Nanobody variants against a MaoC-like domain-containing protein

Target, a MaoC-like domain-containing protein: MIEQKVLFREEQIAAYARASGDMNPIHLDAKFAQSVGLPGLIAHGMLQMSMAAIVAAKAAGGAKRLRKLSVRFAGMVEPGDTVTFTADEVAEGKLQIKAVNQHGDVIIGKGAAEFVTGRGA

Starting nanobody, numbered sequentially along the chain: EVQLVESGGGLVQPGGSLRLSCAASGRTFSIFDMAWYRQAPGKGRELVAGIFLFGIIDYADSVKGRFTISRDNAKNTLYLQMNSLRPEDTAVYYCAAEDWEPNPETYEITLLDEYWGQGTLVTVSS

Here is the predicted structure of the unmutated complex.
Amino acid sequence: MIEQKVLFREEQIAAYARASGDMNPIHLDAKFAQSVGLPGLIAHGMLQMSMAAIVAAKAAGGAKRLRKLSVRFAGMVEPGDTVTFTADEVAEGKLQIKAVNQHGDVIIGKGAAEFVTGRGA
Amino acid sequence: EVQLVESGGGLVQPGGSLRLSCAASGRTFSIFDMAWYRQAPGKGRELVAGIFLFGIIDYADSVKGRFTISRDNAKNTLYLQMNSLRPEDTAVYYCAAEDWEPNPETYEITLLDEYWGQGTLVTVSS
């Protein structure tokens, strides 16, 4: 099992928005996010998927070995949340990926990755 | 129909520097891994450095601290800055790219295709 804890800061989310070009105000403006029914501004799903990719790459023995990544979000991540991403090898070349916040709320409940095994991978 | 063309190889003294370039053409890249591999005489091909899925950067242990990988997406060009070169860095350096198919509605991505360049020779010798 590979584990990584990530503190999501507002400045990190804003930096990701600029780098990715996803400037949707639900990620940048807490009042706007609340006006559309969210608890406040939230981290991008693709930013969180990038953290899942990091833990999957470590568990696979290198990013070059990854062949597939999928996640299903069960919760939202807000600035100030600490999320623990985990990757467990559940079969040869197959990882289960999960993410849970500091309160035990499930963020990713059904995540998976596939990687090539053996030396030639 | 993707083509990768490496350049910047040559002869350099130990301790010297070189900058490799890999120009990609054929189509617009949206989610591509790009990496440098090398093959020394009598050895297998090994990863040197890569910019992988979601921008994950990985280096071979033997080059950490000496080599820096970067990419200019506007020019579709991958770079490898090689500093503090050693005779054991002598090899043919290959650019590679991997194409991923995303599904943003389901947050799923899958590897589709892999592309290789023809290689550029780097020789580190007195």
């Amino acid at each position: 099992m590979i584990e990584q804890k990530v503190l999501f800061r507002e400045e990190q989310i804003a930096a990701y928005a600029r780098a990715s070009g996803d400037m949707n105000p639900i990620h940048l403006d807490a009042k706007f996010a609340q006006s559309v029914g969210l608890p406040g501004l939230i981290a991008h799903g693709m930013l969180q998927m990038s953290m899942a990719a990091i833990v999957a790459a470590k568990a696979a023995g290198g990013a070059k070995r990854l062949r597939k990544l999928s996640v299903r979000f069960a919760g939202m991540v807000e600035p100030g949340d600490t999320v623990t991403f985990t990757a467990d090898e559940v079969a040869e070349g197959k990882l289960q990926i999960k993410a849970v916040n500091q309160h035990g709320d499930v963020i990713i409940g059904k995540g998976a990755a596939e990687f090539v095994t053996g030396r030639g991978a | 129909e993707v083509q990768l063309v490496e350049s910047g190889g040559g002869l350099v003294q130990p301790g010297g520097s070189l900058r490799l370039s890999c120009a990609a053409s054929g189509r617009t890249f949206s989610i591509f891994d790009m990496a440098w591999y090398r093959q020394a005489p009598g050895k297998g091909r090994e990863l040197v450095a890569g910019i992988f899925l979601f921008g994950i950067i990985d280096y071979a242990d033997s080059v950490k601290g000496r080599f820096t990988i970067s990419r200019d997406n506007a020019k579709n060009t991958l770079y490898l800055q090689m500093n503090s070169l050693r005779p054991e860095d002598t090899a043919v350096y290959y650019c590679a790219a991997e194409d991923w198919e995303p599904n943003p509605e389901t947050y799923e991505i899958t590897l589709l295709d892999e592309y290789w360049g023809q290689g550029t020779l780097v020789t580190v010798s007195s």

All structures and effects on binding described here are computational predictions, and none was measured.

1. The first variant carried F54M in the binder's CDR2, where F54 lay against M46, M49, S50 and A53 on a helical stretch of the target. Honestly, the F54M mutant looked like a large step backward in predicted binding. It could not be placed on the target with confidence, so the methionine had no reliable contacts to examine. Methionine is hydrophobic but narrow and flexible, which suggested that this patch needed the shape of a phenyl ring as well as its nonpolar character. The starting design remained the current lead.

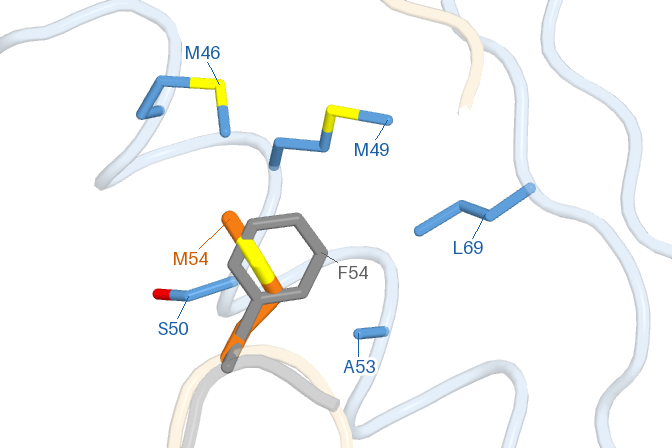
F54M beside target M46, M49, S50, A53 and L69, with the old side chain in gray, the new one in orange and the target's residues in blue. Each close-up shows one of several predicted models, with close polar atoms joined by dashes; the discussion ignores those that don't recur across predictions.

2. T110V changed a CDR3 threonine that only grazed R67 and K68 on a target strand. Predicted affinity after T110V was about the same. The valine rested against K68, but trading a hydroxyl for a methyl on a similarly shaped side chain apparently mattered little here. The edit was not kept.

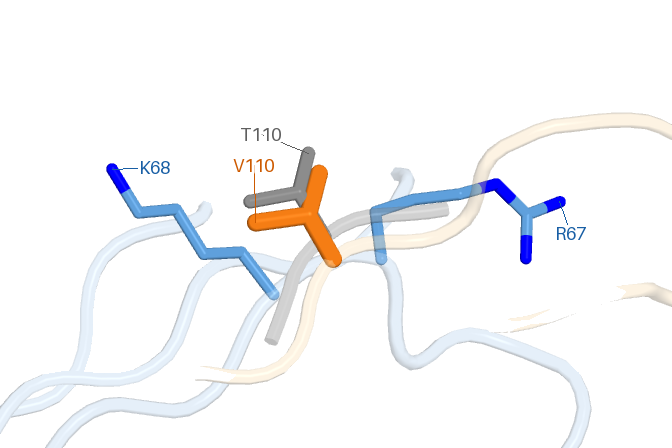
T110V with target R67 and K68.

3. F54P/I56P replaced two CDR2 residues: F54, which covered target M46, M49, S50 and A53, and I56, which touched target A53, I54 and A63. Introducing the pair sharply decreased the binder's predicted affinity, and no dependable binding pose emerged. Proline has little reach, restricts the backbone and lacks an amide hydrogen, so the edits may have both removed packing and distorted the loop. Their separate effects were unknown, and both were dropped.

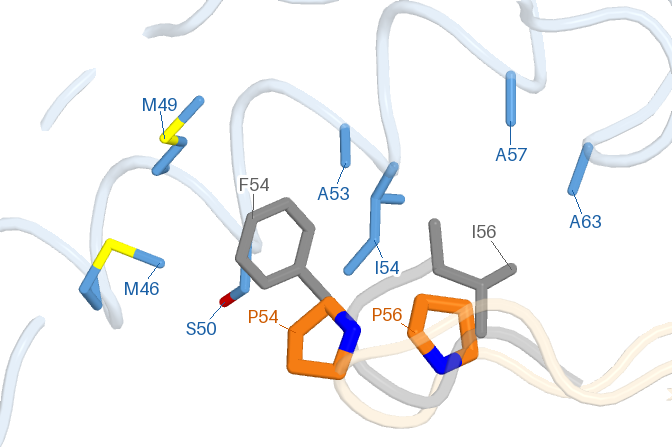
F54P/I56P laid onto the earlier design's pose, with target M46, M49, S50, A53, I54, A57 and A63.

4. L111K altered a CDR3 leucine that leaned on target R67 and shared a backbone hydrogen bond with it. The binder bearing L111K was predicted to engage the target more tightly than the current lead. K111 kept both interactions and added hydrogen bonds to the backbone of target K64 and L66. In the binder's framework, Y37 took over from L47 against K64 and also hydrogen-bonded to it. Lysine's long chain can carry its amine out to backbone carbonyls, and those bonds probably outweighed the cost of a positive charge near R67. This variant became the current lead.

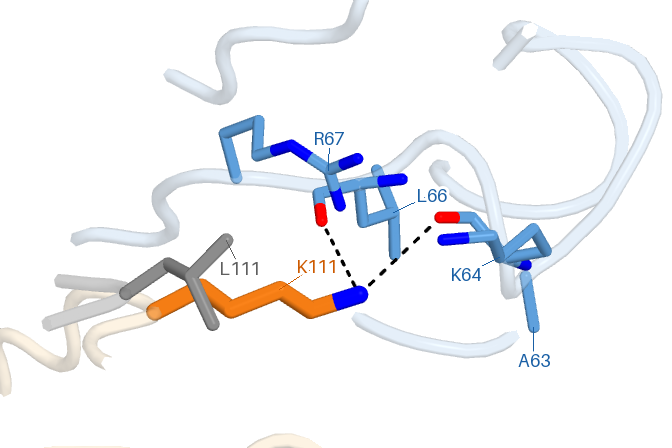
L111K with target A63, K64, L66 and R67.

5. W100Y/I109L made two conservative edits in CDR3. W100 had rested on target L66 and R67, while I109 touched target M49 and L69 and paired with the L69 backbone. In the prediction, this mutant looked like a major setback, with no trustworthy placement on the target. Tyrosine offers less ring surface than tryptophan, and leucine lacks the beta branching that suits an extended strand. Either could have contributed, but this variant alone could not separate them. Neither was kept.

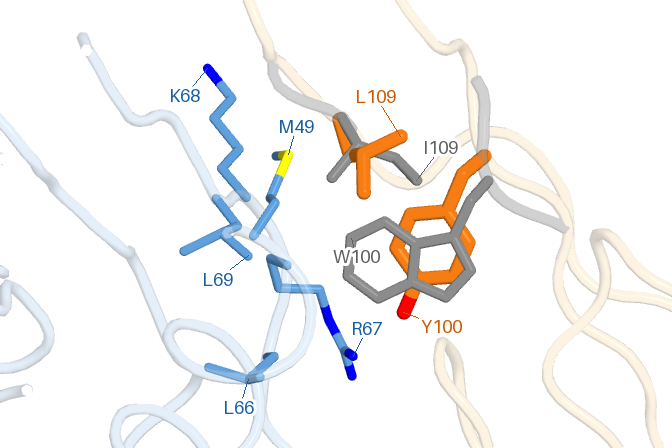
W100Y/I109L with target M49, L66, R67, K68 and L69.

6. F54L/W100I put aliphatic side chains in place of two binder aromatics, F54 on target M46, M49, S50 and A53, and W100 on target L66 and R67. Computed affinity after these edits was greatly reduced. L54 reached only M49 and S50, and I100 made no lasting contact. The binder also lost the hydrogen bonds from Y37 to target K64 and from D58 to the target A63 backbone, along with the packing of I109 on target L69. The smaller side chains probably covered too little surface, though neither could be blamed alone. The current lead stood.

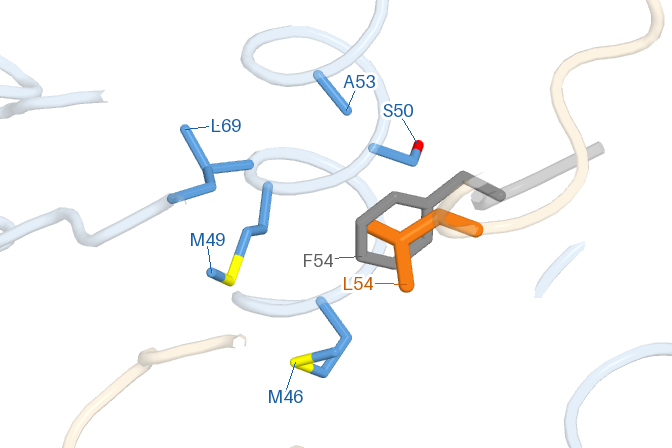
F54L with target M46, M49, S50, A53 and L69.

7. F54M/Y107S combined the earlier edit at the CDR2 helix contact with one in CDR3. There, Y107 sat among target G45, M46, M49, V71 and F73, its backbone hydrogen-bonded to that of V71. Introducing both edits decreased modelled affinity by a wide margin and left the pose uncertain. Serine could hardly fill the space of a tyrosine ring, but F54M alone had already done similar harm to the starting design, so the cost of Y107S was unresolved. The pair was set aside.

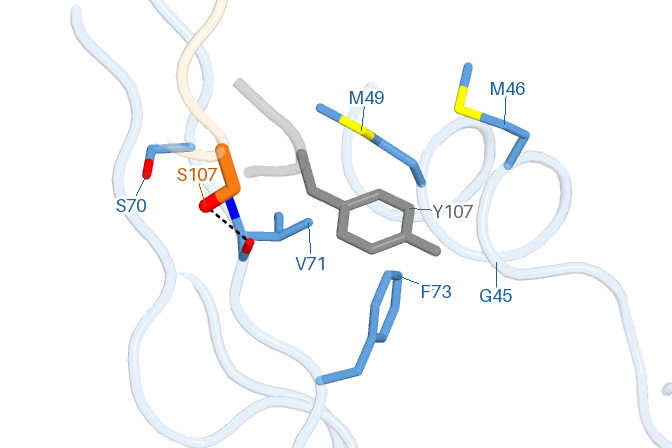
Y107S with target G45, M46, M49, S70, V71 and F73.

8. W100Y was next made alone, replacing the indole that lay on target L66 and R67. The binder bearing it was expected to engage the target less tightly than the current lead. Y100 hydrogen-bonded to the L66 backbone but gave up the packing. Elsewhere, binder I109 stopped packing on target L69, and binder T110 met target K68. The new bond apparently did not make up for the broad ring. The loss was smaller than with W100Y/I109L, implying that I109L had added harm in that pair. W100 was retained.

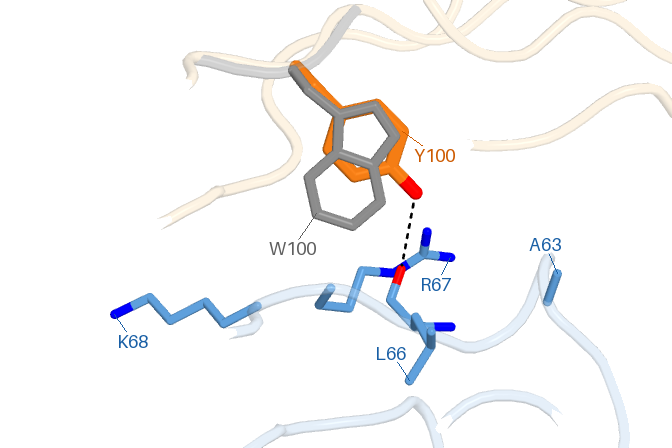
W100Y with target A63, L66, R67 and K68.

9. S30N/P102L changed a CDR1 serine and a CDR3 proline, neither in regular contact with the target. This mutant looked like an improvement in predicted binding. L102 settled against target M46, while N30 stayed out of contact. At target K64, binder L47 returned, and Y37 lost its packing and hydrogen bond. Extra hydrophobic cover on M46 was the most visible explanation, although no variant isolated P102L. Both edits joined L111K in the current lead.

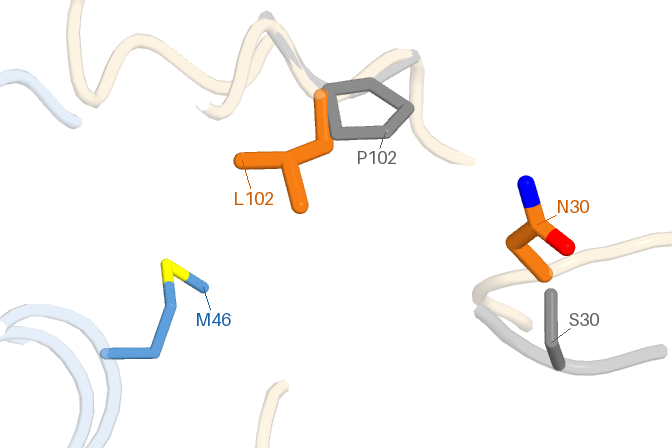
S30N/P102L with target M46.

10. F54Y/Y107F added a hydroxyl to the binder ring facing target M46, M49, S50 and A53, and removed one from the ring among target G45, M46, M49, V71 and F73. Predicted affinity after the swap was far lower, and the complex could not be modelled reliably. A hydroxyl may have been hard to accommodate against the helix, or that of Y107 may have mattered in a way its contacts did not reveal. Neither edit went forward.

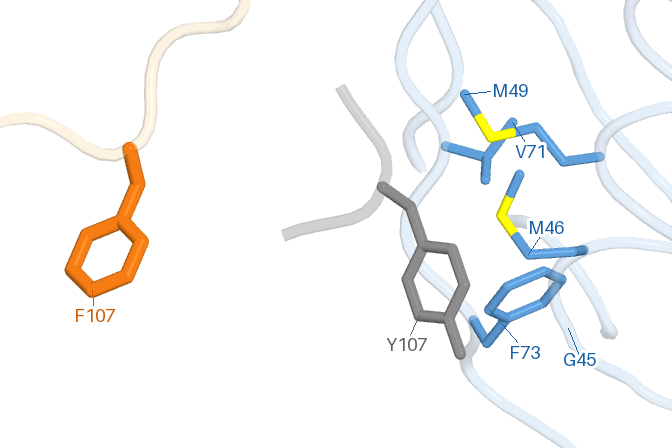
Y107F laid onto the earlier design's pose, with target G45, M46, M49, V71 and F73.

11. F29S replaced a CDR1 phenylalanine that had no consistent contact with the target. Introducing F29S increased the binder's predicted affinity. S29 made no such contact either, and the rest of the interface was unchanged, so the contacts did not explain the gain. An indirect effect on loop shape was possible. F29S was added to the current lead.

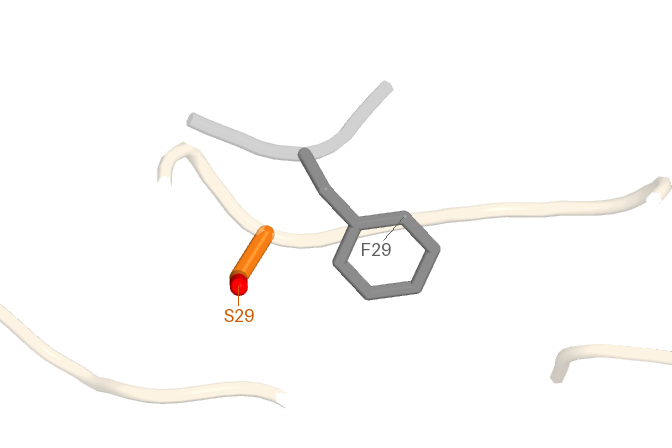
F29S, with no target residue near enough to draw.

12. D99V removed a negative charge from CDR3, at a position next to W100 that did not itself engage the target. The binder bearing D99V was computed to hold the target about as tightly as the current lead. The valine also found no partner, which probably explained why so different a side chain had so little effect. D99 stayed.

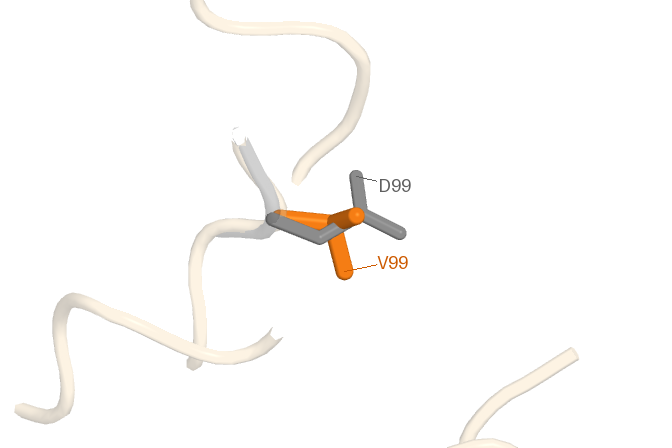
D99V, with no target residue within drawing range.

13. W100D put a short acidic side chain where the binder's tryptophan covered target L66 and R67. Honestly, the W100D mutant looked like a step backward in the prediction. D100 made no stable contact, even with the positive R67. Binder E98 formed salt bridges with target K64 and R67, and binder P104 reached target M46, but binder L47 and E108 lost their packing on target K64 and S70, respectively. As with tyrosine, the new interactions seemed insufficient to replace the indole. The edit was discarded.

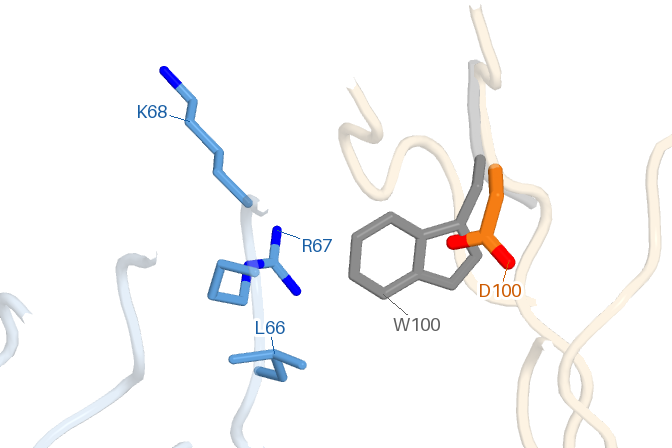
W100D with target L66, R67 and K68.

14. D33S/E108R replaced two acidic binder residues. D33 in CDR1 had no steady partner, and E108 in CDR3 rested on target S70, its original salt bridge with target K68 already gone. Modelled affinity after D33S/E108R was improved. R108 still lay on S70 and S33 remained out of contact, while binder L53 and T110 gained packing on target L66 and K68, respectively. Charge attraction was an unlikely reason, since the neighboring target strand was already positive. The loops may instead have seated more closely, through either edit or both. The pair entered the current lead.

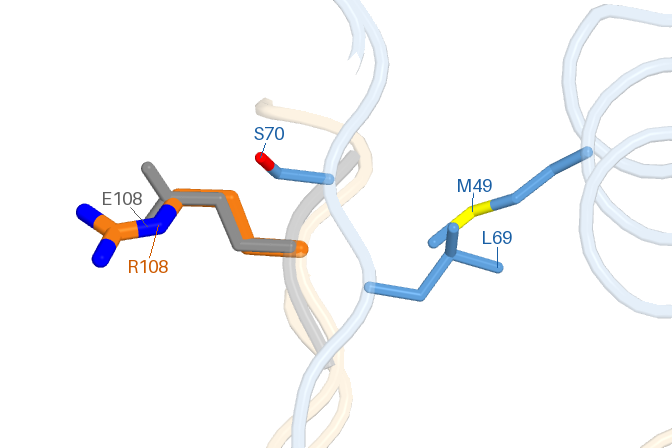
E108R with target M49, L69 and S70.

15. I56Y/Y107K changed the CDR2 isoleucine touching target A53, I54 and A63, and the CDR3 tyrosine nestled among target G45, M46, M49, V71 and F73. Introducing these edits greatly decreased predicted affinity, and no convincing pose was found. Tyrosine may have been too bulky at 56, and lysine would have brought a charge into a nonpolar patch at 107, but the two effects were not separated. The current lead was unchanged.

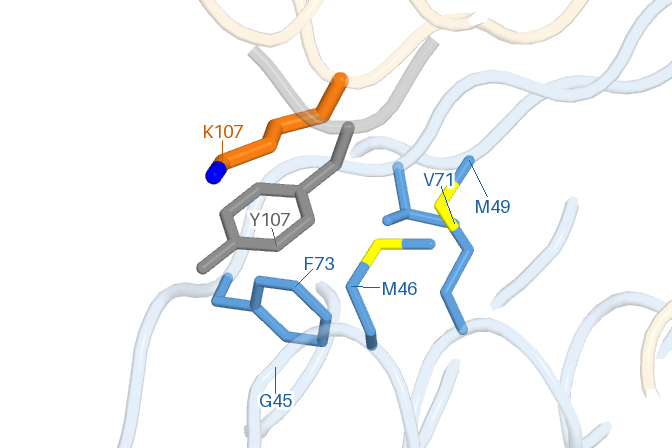
Y107K with target G45, M46, M49, V71 and F73.

The best design overall was variant 14, which carried F29S/S30N/D33S/P102L/E108R/L111K. Its interface was modelled with confidence, and its predicted binding was far better than that of the starting design.

Final sequence: EVQLVESGGGLVQPGGSLRLSCAASGRTSNIFSMAWYRQAPGKGRELVAGIFLFGIIDYADSVKGRFTISRDNAKNTLYLQMNSLRPEDTAVYYCAAEDWELNPETYRITKLDEYWGQGTLVTVSS

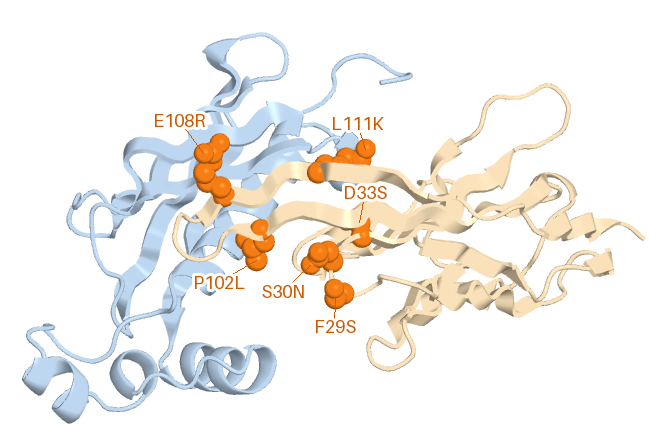
The final complex, with the target in pale blue, the binder in pale orange and the side chains that differ from the start as orange spheres.

The predictions favored a binder that covered the target's helical surface with hydrophobic side chains and paired its CDR3 backbone with the strand from R67 to V71. On the helical side, that meant phenylalanine at binder position 54 and isoleucine at 56, with leucine at 102 a likely help against target M46. Along the strand, it meant tyrosine at 107, isoleucine at 109 and tryptophan at 100, plus a lysine at 111, where hydrogen bonds to the target backbone appeared with the edit but did not persist in the final model. Serine at 29 was favored for unclear reasons, N30, S33 and R108 were supported only as parts of pairs, and valine at 99 or 110 made little difference.

The clearest things to avoid were a flexible substitute for F54 and a smaller residue in place of W100. Every variant that altered I56, Y107 or I109 also fared far worse, though always alongside another edit. At these core positions, the predictions favored keeping the existing side chains even over close chemical relatives.